Researcher: The target is a RES domain-containing protein from Gammaproteobacteria: MAQRLDRTLTAYRIGDPTGEFPIFDATGSTRHPGRWNDAETPVIYAGEHYSTAMLEKLAHADGLMPPDQHFIQITLPRGLSYEMVTKDHLPDWAAPDCVAAREYGVRWVAEQRSVVLFVPSFVARVEHNVLINPEHREFGKIETSIPHPVWWDRRLFGTD
The starting design is an 84-residue minibinder: MKKRLKELLEELYKLLKKLNKEYGADYIEYLKKNVKKMLKNKIISRSGAFFFRQYVKYFKKEFSSKLAEPIEKVLEEIEKEMKK

Predicted complex (target, then binder):
């Protein structure tokens, strides 16, 4: 049974505000599935912290500063339904083939168990990523900011 | 893409173009470009449409509820059409 948030939380998503899809959009996850979804299961991925979202972007950047990146704040109000995946509950979550994680995420969406799923972050193993089911009945309770520019410290990329 | 959804997105694009000429804020330009790409690619998702309402909420607070009304009505029609 899904739990309820005991306080309002903020998650973060980084992307190009004029990219192929809007920043707060699940379509990209069906074109390029993540660890927890398949091409038939649209999910919005976000970071538990702004730094989590930054690390996810840097992991895919090949050492180059990603151009035109903006962040949005995603407000998860108190009382919103959530579920949490722990490493003990799903020990194979980090497997390179993504089978265990993907099966879990697909089932979580299909069963409409909660609007939010907290999952271990692959790149920031102590932290979580936040998955949002856009087809859940509580999706409309979420709020987002407009996009704001990300500032990158250039020392992150080894150029000067 | 359904013909009705395409017509609604074209109307939304026209309204955003008009708004962008009067209010040159970056986020209005971003929204306008998102709609143009949806028309080009013939793809719109429920989450993307929901996100457009977040932009309009922000615009209402910053500028004008009256100017936002035509845009809000078109967004409501888009959501209804997507539920069919």
């Amino acid at each position: 049974m899904a739990q309820r948030l005991d306080r309002t939380l903020t998650a973060y998503r980084i992307g190009d505000p004029t990219g192929e899809f809007p920043i707060f959009d699940a379509t990209g996850s069906t074109r390029h599935p993540g660890r927890w979804n398949d091409a038939e299961t649209p999910v919005i991925y976000a970071g538990e912290h702004y730094s989590t979202a930054m690390l996810e972007k840097l992991a895919h950047a090949d050492g180059l500063m990603p151009p035109d990146q903006h962040f949005i704040q995603i407000t998860l109000p108190r009382g919103l339904s959530y579920e949490m995946v722990t490493k003990d509950h799903l020990p194979d979550w980090a497997a390179p083939d993504c089978v265990a994680a993907r099966e879990y995420g697909v089932r979580w969406v299909a069963e409409q168990r909660s609007v939010v799923l907290f999952v271990p972050s692959f790149v920031a193993r102590v932290e979580h990523n936040v998955l949002i089911n856009p087809e859940h009945r509580e999706f409309g309770k979420i709020e987002t900011s407009i996009p704001h520019p990300v500032w990158w410290d250039r020392r992150l990329f080894g150029t000067d | 893409m359904k013909k009705r959804l395409k017509e609604l997105l074209e109307e939304l694009y026209k309204l955003l173009k008009k708004l962008n000429k009067e209010y040159g804020a970056d986020y209005i330009e971003y929204l306008k470009k998102n709609v143009k790409k949806m028309l080009k690619n013939k793809i719109i998702s429920r989450s993307g449409a929901f996100f457009f309402r977040q932009y309009v909420k922000y615009f209402k607070k910053e500028f004008s509820s009256k100017l936002a009304e035509p845009i809000e009505k078109v967004l409501e029609e888009i959501e209804k059409e997507m539920k069919k």
How does it sit?

Modeller: Its second and third helices lie against mostly loop residues, around target P17 to A26 and F139 to P147. All structures and outcomes here come from a structural model and remain unverified by experiment.

Researcher: Binder K33 rests on target T18, and binder Y55 on target I146 and P147. Is K33W with Y55F a gain or a loss for binding?

Modeller: A large predicted loss. The model cannot place this variant reliably, so contacts offer no explanation.

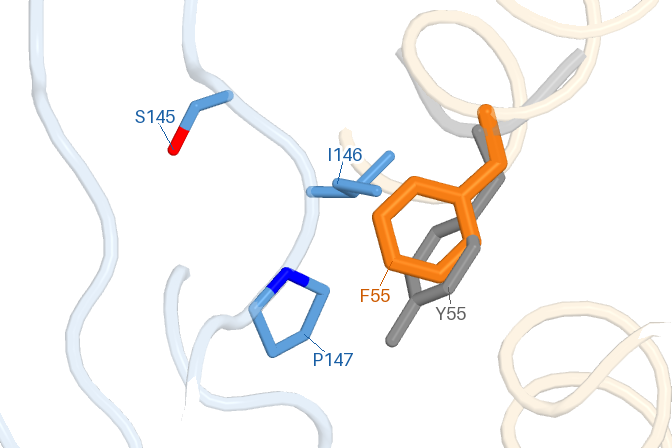
Y55F near target I146 and P147, with the old side chain gray, the new one orange and target residues blue. Each close-up shows one of several predicted models, with close polar atoms joined by dashes; the text goes by what most predictions agree on, which may be fewer bonds.

Researcher: Y30 lies against target P17, T18, H70 and P147, hydrogen-bonding to H70, while binder I43 grazes target T27. Does Y30F with I43Y strengthen, weaken or preserve binding?

Modeller: Strengthens it, by this estimate, and this becomes the template. F30 keeps the packing without the hydrogen bond, and Y43 settles on target T27. The hydroxyl at 30 seems dispensable, though either mutation could supply the gain.

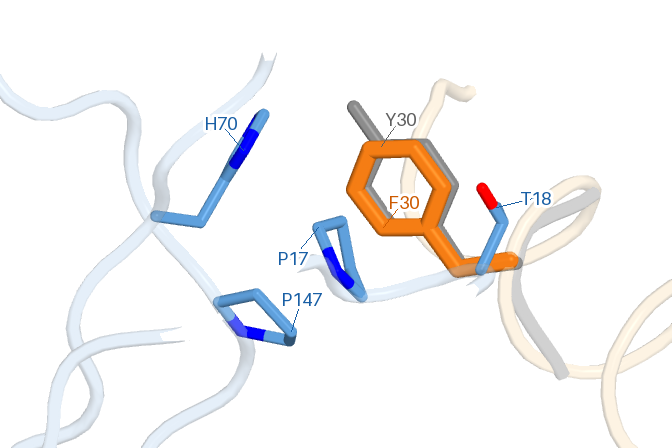
Y30F beside target P17, T18, H70 and P147.

Researcher: What do Y43F, F50M, F51L and K57R do together? Y43 touches target T27, F50 covers target F24, F139 and G140, F51 covers target P22, F24, I72 and P147, and K57 skims target E143.

Modeller: Predicted binding becomes much weaker. R57 forms a salt bridge to target E143, but F43 and M50 lose contact and L51 keeps only target P22. Thinner packing probably outweighs the charge pair.

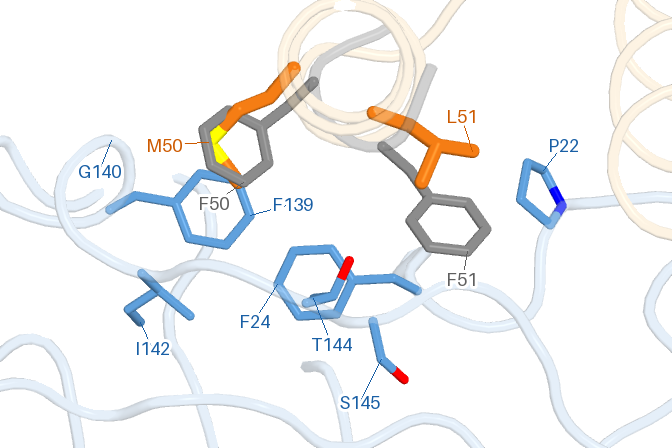
F51L and F50M near target P22, F24 and F139.

Researcher: F51S with Y55F replaces that broadly packed ring and the tyrosine on target P147. True or false: it binds less well than the template.

Modeller: True, in the prediction. S51 retains target P22 and hydrogen-bonds to the target's F24 backbone, but F55 has no lasting contact. Reduced coverage of target P147 may contribute.

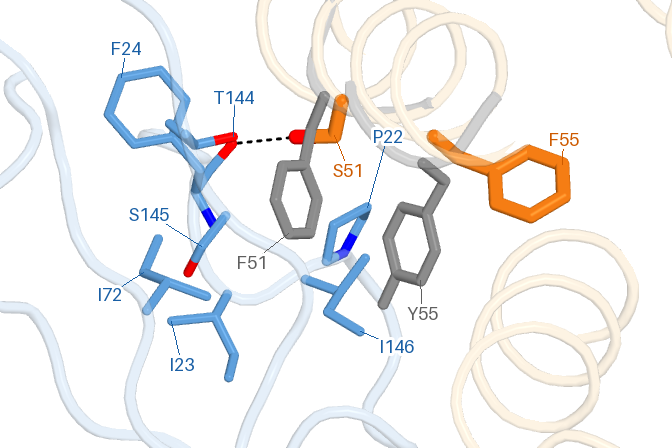
F51S and Y55F near target P22, F24 and I146.

Researcher: Could F30S with F51I cost some grip? Both old rings touch target P147, among other residues.

Modeller: Yes, the modelled grip loosens greatly. S30 reaches only target P17, while I51 meets target P22, F24 and T144. Neither reaches target H70, I72 or P147, suggesting that patch needs some bulk against it.

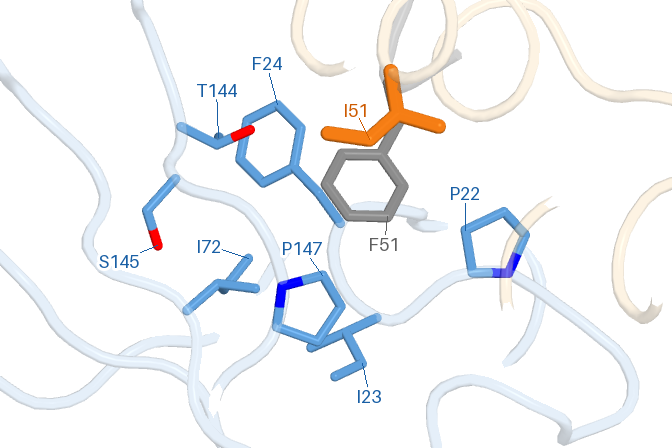
F51I among target P22, F24, I72 and T144.

Researcher: Consider F30W, N34Y, K37H and F50Y. F30 and F50 pack as before, while N34 and K37 hydrogen-bond to the target backbone from P17 to G19. Gain or loss?

Modeller: Seemingly a large loss. W30 and Y34 preserve the old contacts. H37 loses its backbone bonds, Y50 trades target F24 for contacts including new backbone bonds, and binder M38 leaves target P22. The bulkier rings may shift the helices.

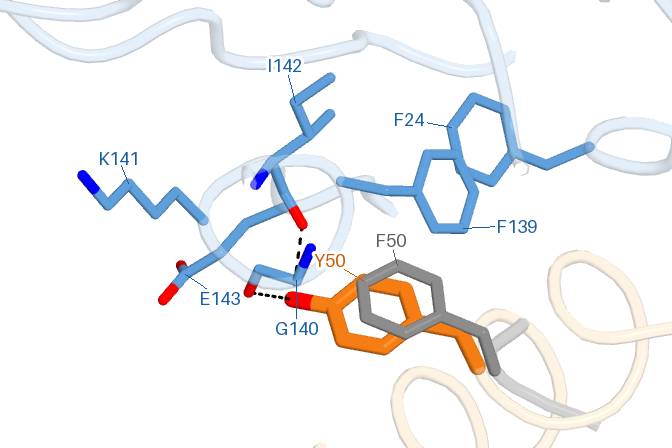
F50Y near target F24, F139, G140 and I142.

Researcher: What is your estimate for E29K, K37N, F50H and F51S? E29 has no stable contact, K37 bonds to target T18 and G19, and both rings touch target F24.

Modeller: Binding is roughly preserved, by this estimate, so the template stays. K29 remains free and N37 keeps the bond to target G19. H50 retains its packing and bonds to the target's I142 backbone, while S51 again bonds to target F24. These bonds may offset the missing ring at 51.

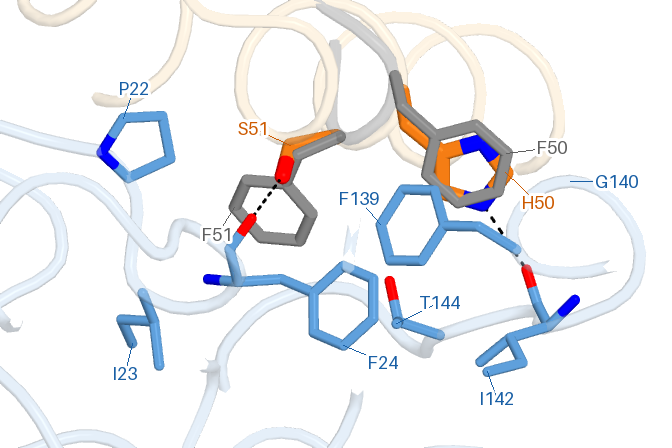
F50H and F51S near target P22, F24 and I142.

Researcher: N41 brushes target E20, and Y43 rests on target T27. What follows from N41R with Y43F?

Modeller: Predicted binding hardly changes. R41 leans on target E20 without a salt bridge, and F43 still meets target T27, so the hydroxyl at 43 looks optional. Neither mutation is kept.

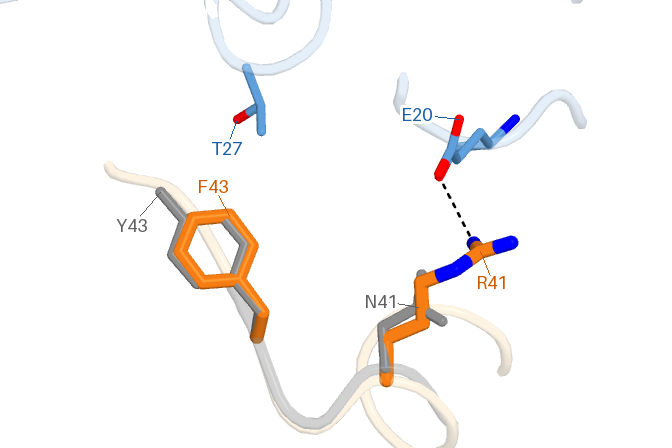
N41R and Y43F beside target E20 and T27.

Researcher: Take Y27S, K37N, F50H and Y58H. Both tyrosines touch target I146, K37 holds target T18 and G19, and F50 covers target F24, F139 and G140. True or false: binding falls below the template's.

Modeller: False; it is predicted to bind better, and all four enter the template. S27 nearly leaves target I146, but H58 stays there, and N37 keeps both backbone bonds. H50 again bonds to target I142, plausibly because histidine offers a flat ring and a polar nitrogen together. No mutation can be credited alone.

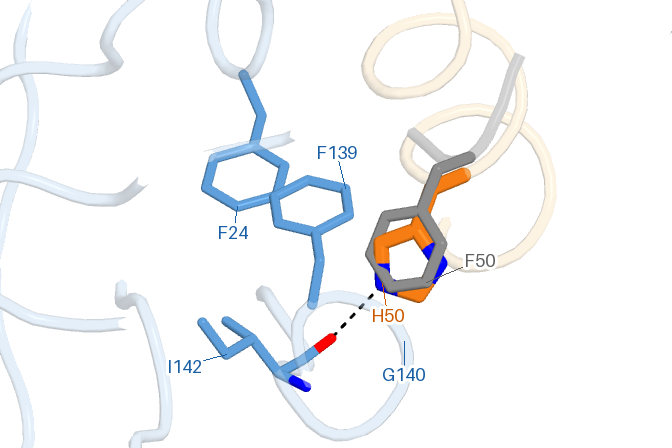
F50H beside target F24, F139, G140 and I142.

Researcher: Could S27A with S47G cost grip? S27 grazes target I146, while S47 hydrogen-bonds to target D25 and A26 and touches target F139.

Modeller: Yes, the computed grip loosens. A27 changes little, but G47 loses both bonds, and binder G48 also releases target D25. The missing serine hydroxyl is the likelier cause.

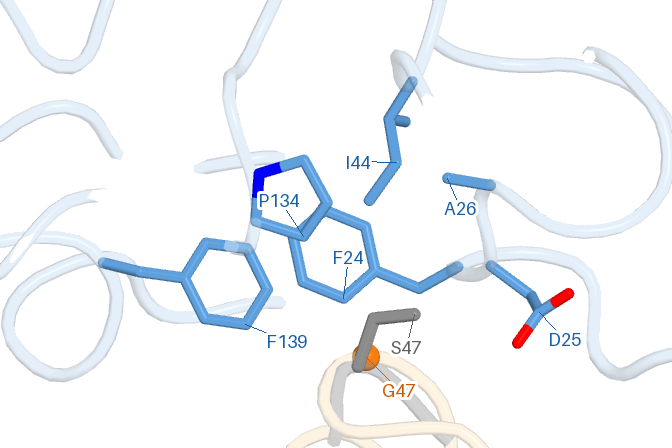
S47G near target D25, A26 and F139.

Researcher: Are F30W, G48Y, F52P and Y55F a gain or a loss? F30 spans its usual patch, G48's backbone bonds to target D25, F52 skims target P22, and Y55 touches target I146 and P147.

Modeller: A large loss, as modelled. W30 drops target T18, Y48 swaps its bond for packing on target P22, and P52 and F55 make no lasting contact. Proline may distort the helix, and tyrosine may crowd the glycine's place.

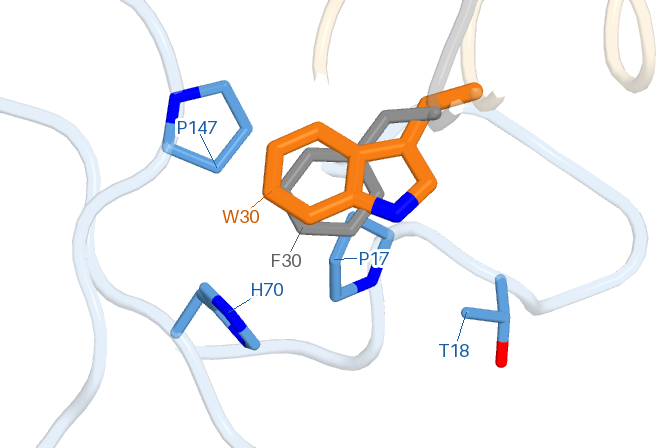
F30W beside target P17, T18, H70 and P147.

Researcher: N34 bonds to the target's P17 backbone and touches target P22, which F52 only skims. How do you rate N34K with F52D?

Modeller: It weakens binding sharply, by this estimate. K34 loses the bond, D52 makes no stable contact, and binder M38 leaves target P22. Lysine may be too long for that bond, and aspartate may disturb the binder's own packing.

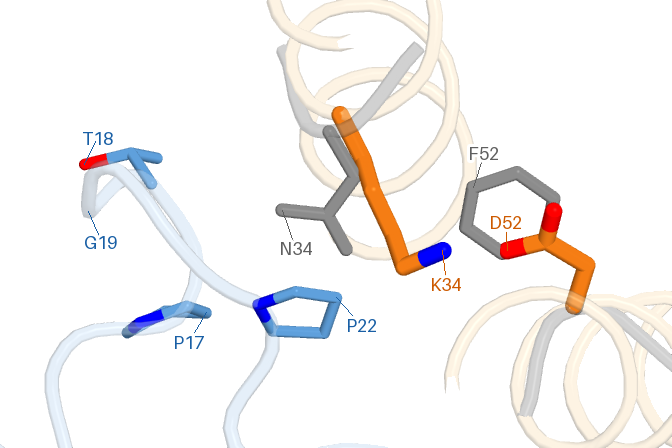
N34K and F52D near target P17 and P22.

Researcher: What about R46Y, S47L, Q54P and Y55D? The first three old residues hydrogen-bond to target P134, D25 and T144 respectively, and Y55 covers target I146 and P147.

Modeller: Expected binding becomes far weaker, with no trustworthy placement to inspect. Lost polar anchors and a proline inside the helix are plausible causes.

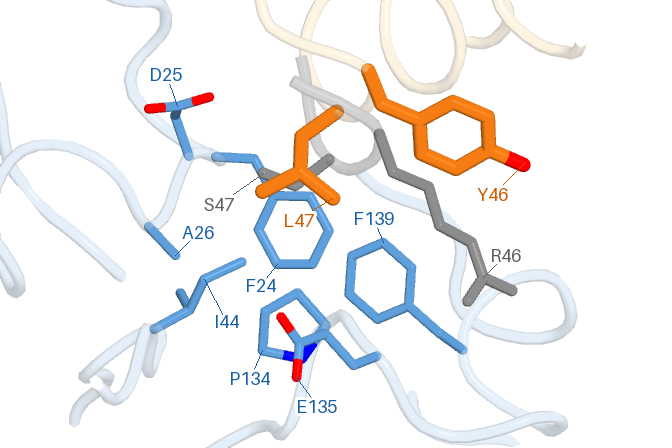
S47L and R46Y near target D25, P134 and F139.

Researcher: R46F with Q54K replaces the residues bonding to the target backbone at P134 and T144. True or false: binding suffers.

Modeller: True, and severely in the prediction. F46 loses contact, and K54 gives up target T144 for a salt bridge with target E143. That bridge apparently cannot repay the lost backbone bonds.

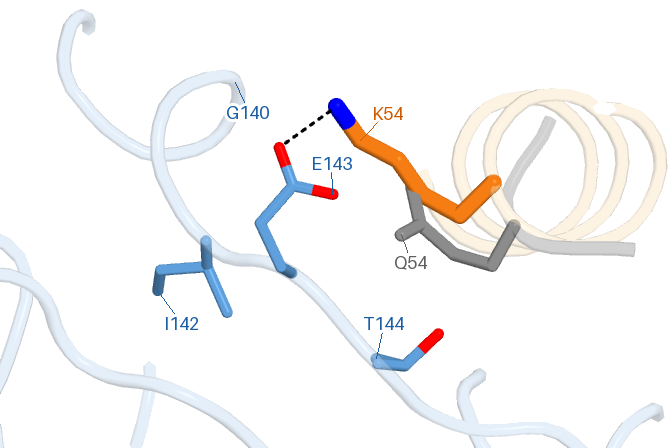
Q54K beside target E143 and T144.

Researcher: Could F30Y, N37G, Y43P and H50A cost grip? F30 reaches target P147, N37 and H50 bond to the target backbone, and Y43 now just grazes target T27.

Modeller: Yes, the predicted grip loosens greatly. Y30 regains its bond to target H70 but leaves target P147, and P43 meets target F21. G37 and A50 lose nearly everything, which probably matters most.

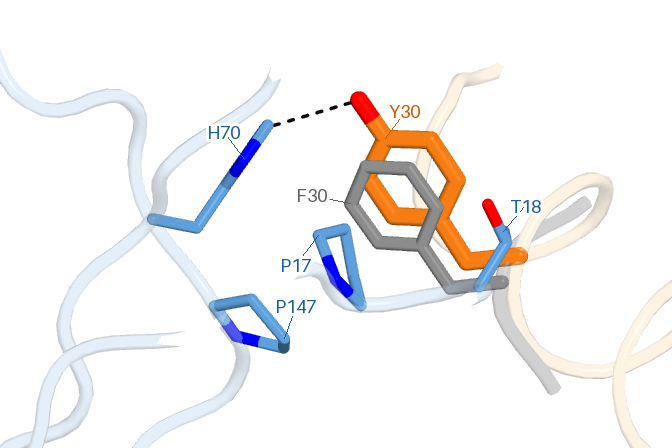
F30Y beside target P17, T18, H70 and P147.

Researcher: N37 bonds to target T18 and G19, and K57 forms a salt bridge with target E143. Is N37Q with K57R a gain or a loss?

Modeller: Seemingly a wash, so the template stays. Q37 keeps only its packing on target E20, while R57 rests on target E143 and bonds to the target's T144 backbone, perhaps compensating.

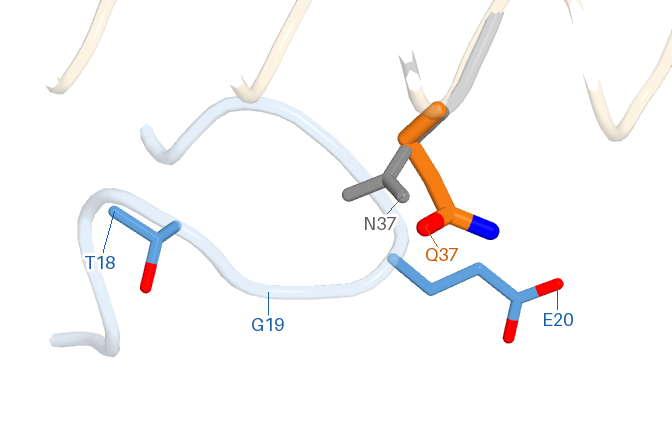
N37Q near target T18, G19 and E20.

Researcher: Which design comes out best?

Modeller: The one carrying Y27S, Y30F, K37N, I43Y, F50H and Y58H, confidently placed and predicted to bind far better than the start: MKKRLKELLEELYKLLKKLNKEYGADSIEFLKKNVKNMLKNKYISRSGAHFFRQYVKHFKKEFSSKLAEPIEKVLEEIEKEMKK

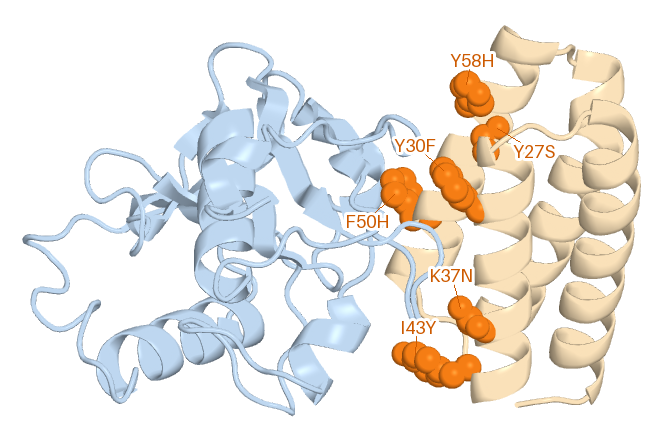
The final complex, target pale blue and binder pale orange, with side chains that differ from the start as orange spheres.

Researcher: What does this target want from a binder?

Modeller: The predictions favor rings on its nonpolar patches and hydrogen bonds to its exposed loop backbone. Binder F30 covers target P17, H70 and P147, binder F51 and M38 meet target P22, and binder Y55 and H58 meet target I146. Serine at 51 is tolerated in a variant that also carries H50.

Polar binder residues N34, N37, R46, H50 and Q54 suit the backbone, while small S45, S47 and G48 hold target D25. Positions 41, 43 and 57 allow some variation.

Though mutations always come in groups, the predictions argue against shrinking 30, putting bulky rings at 30, 34 and 48 beyond what the template has, stripping the serine hydroxyl at 47 or the tyrosine hydroxyl at 55, placing proline in the third helix, or trading packing and backbone bonds for a salt bridge to target E143.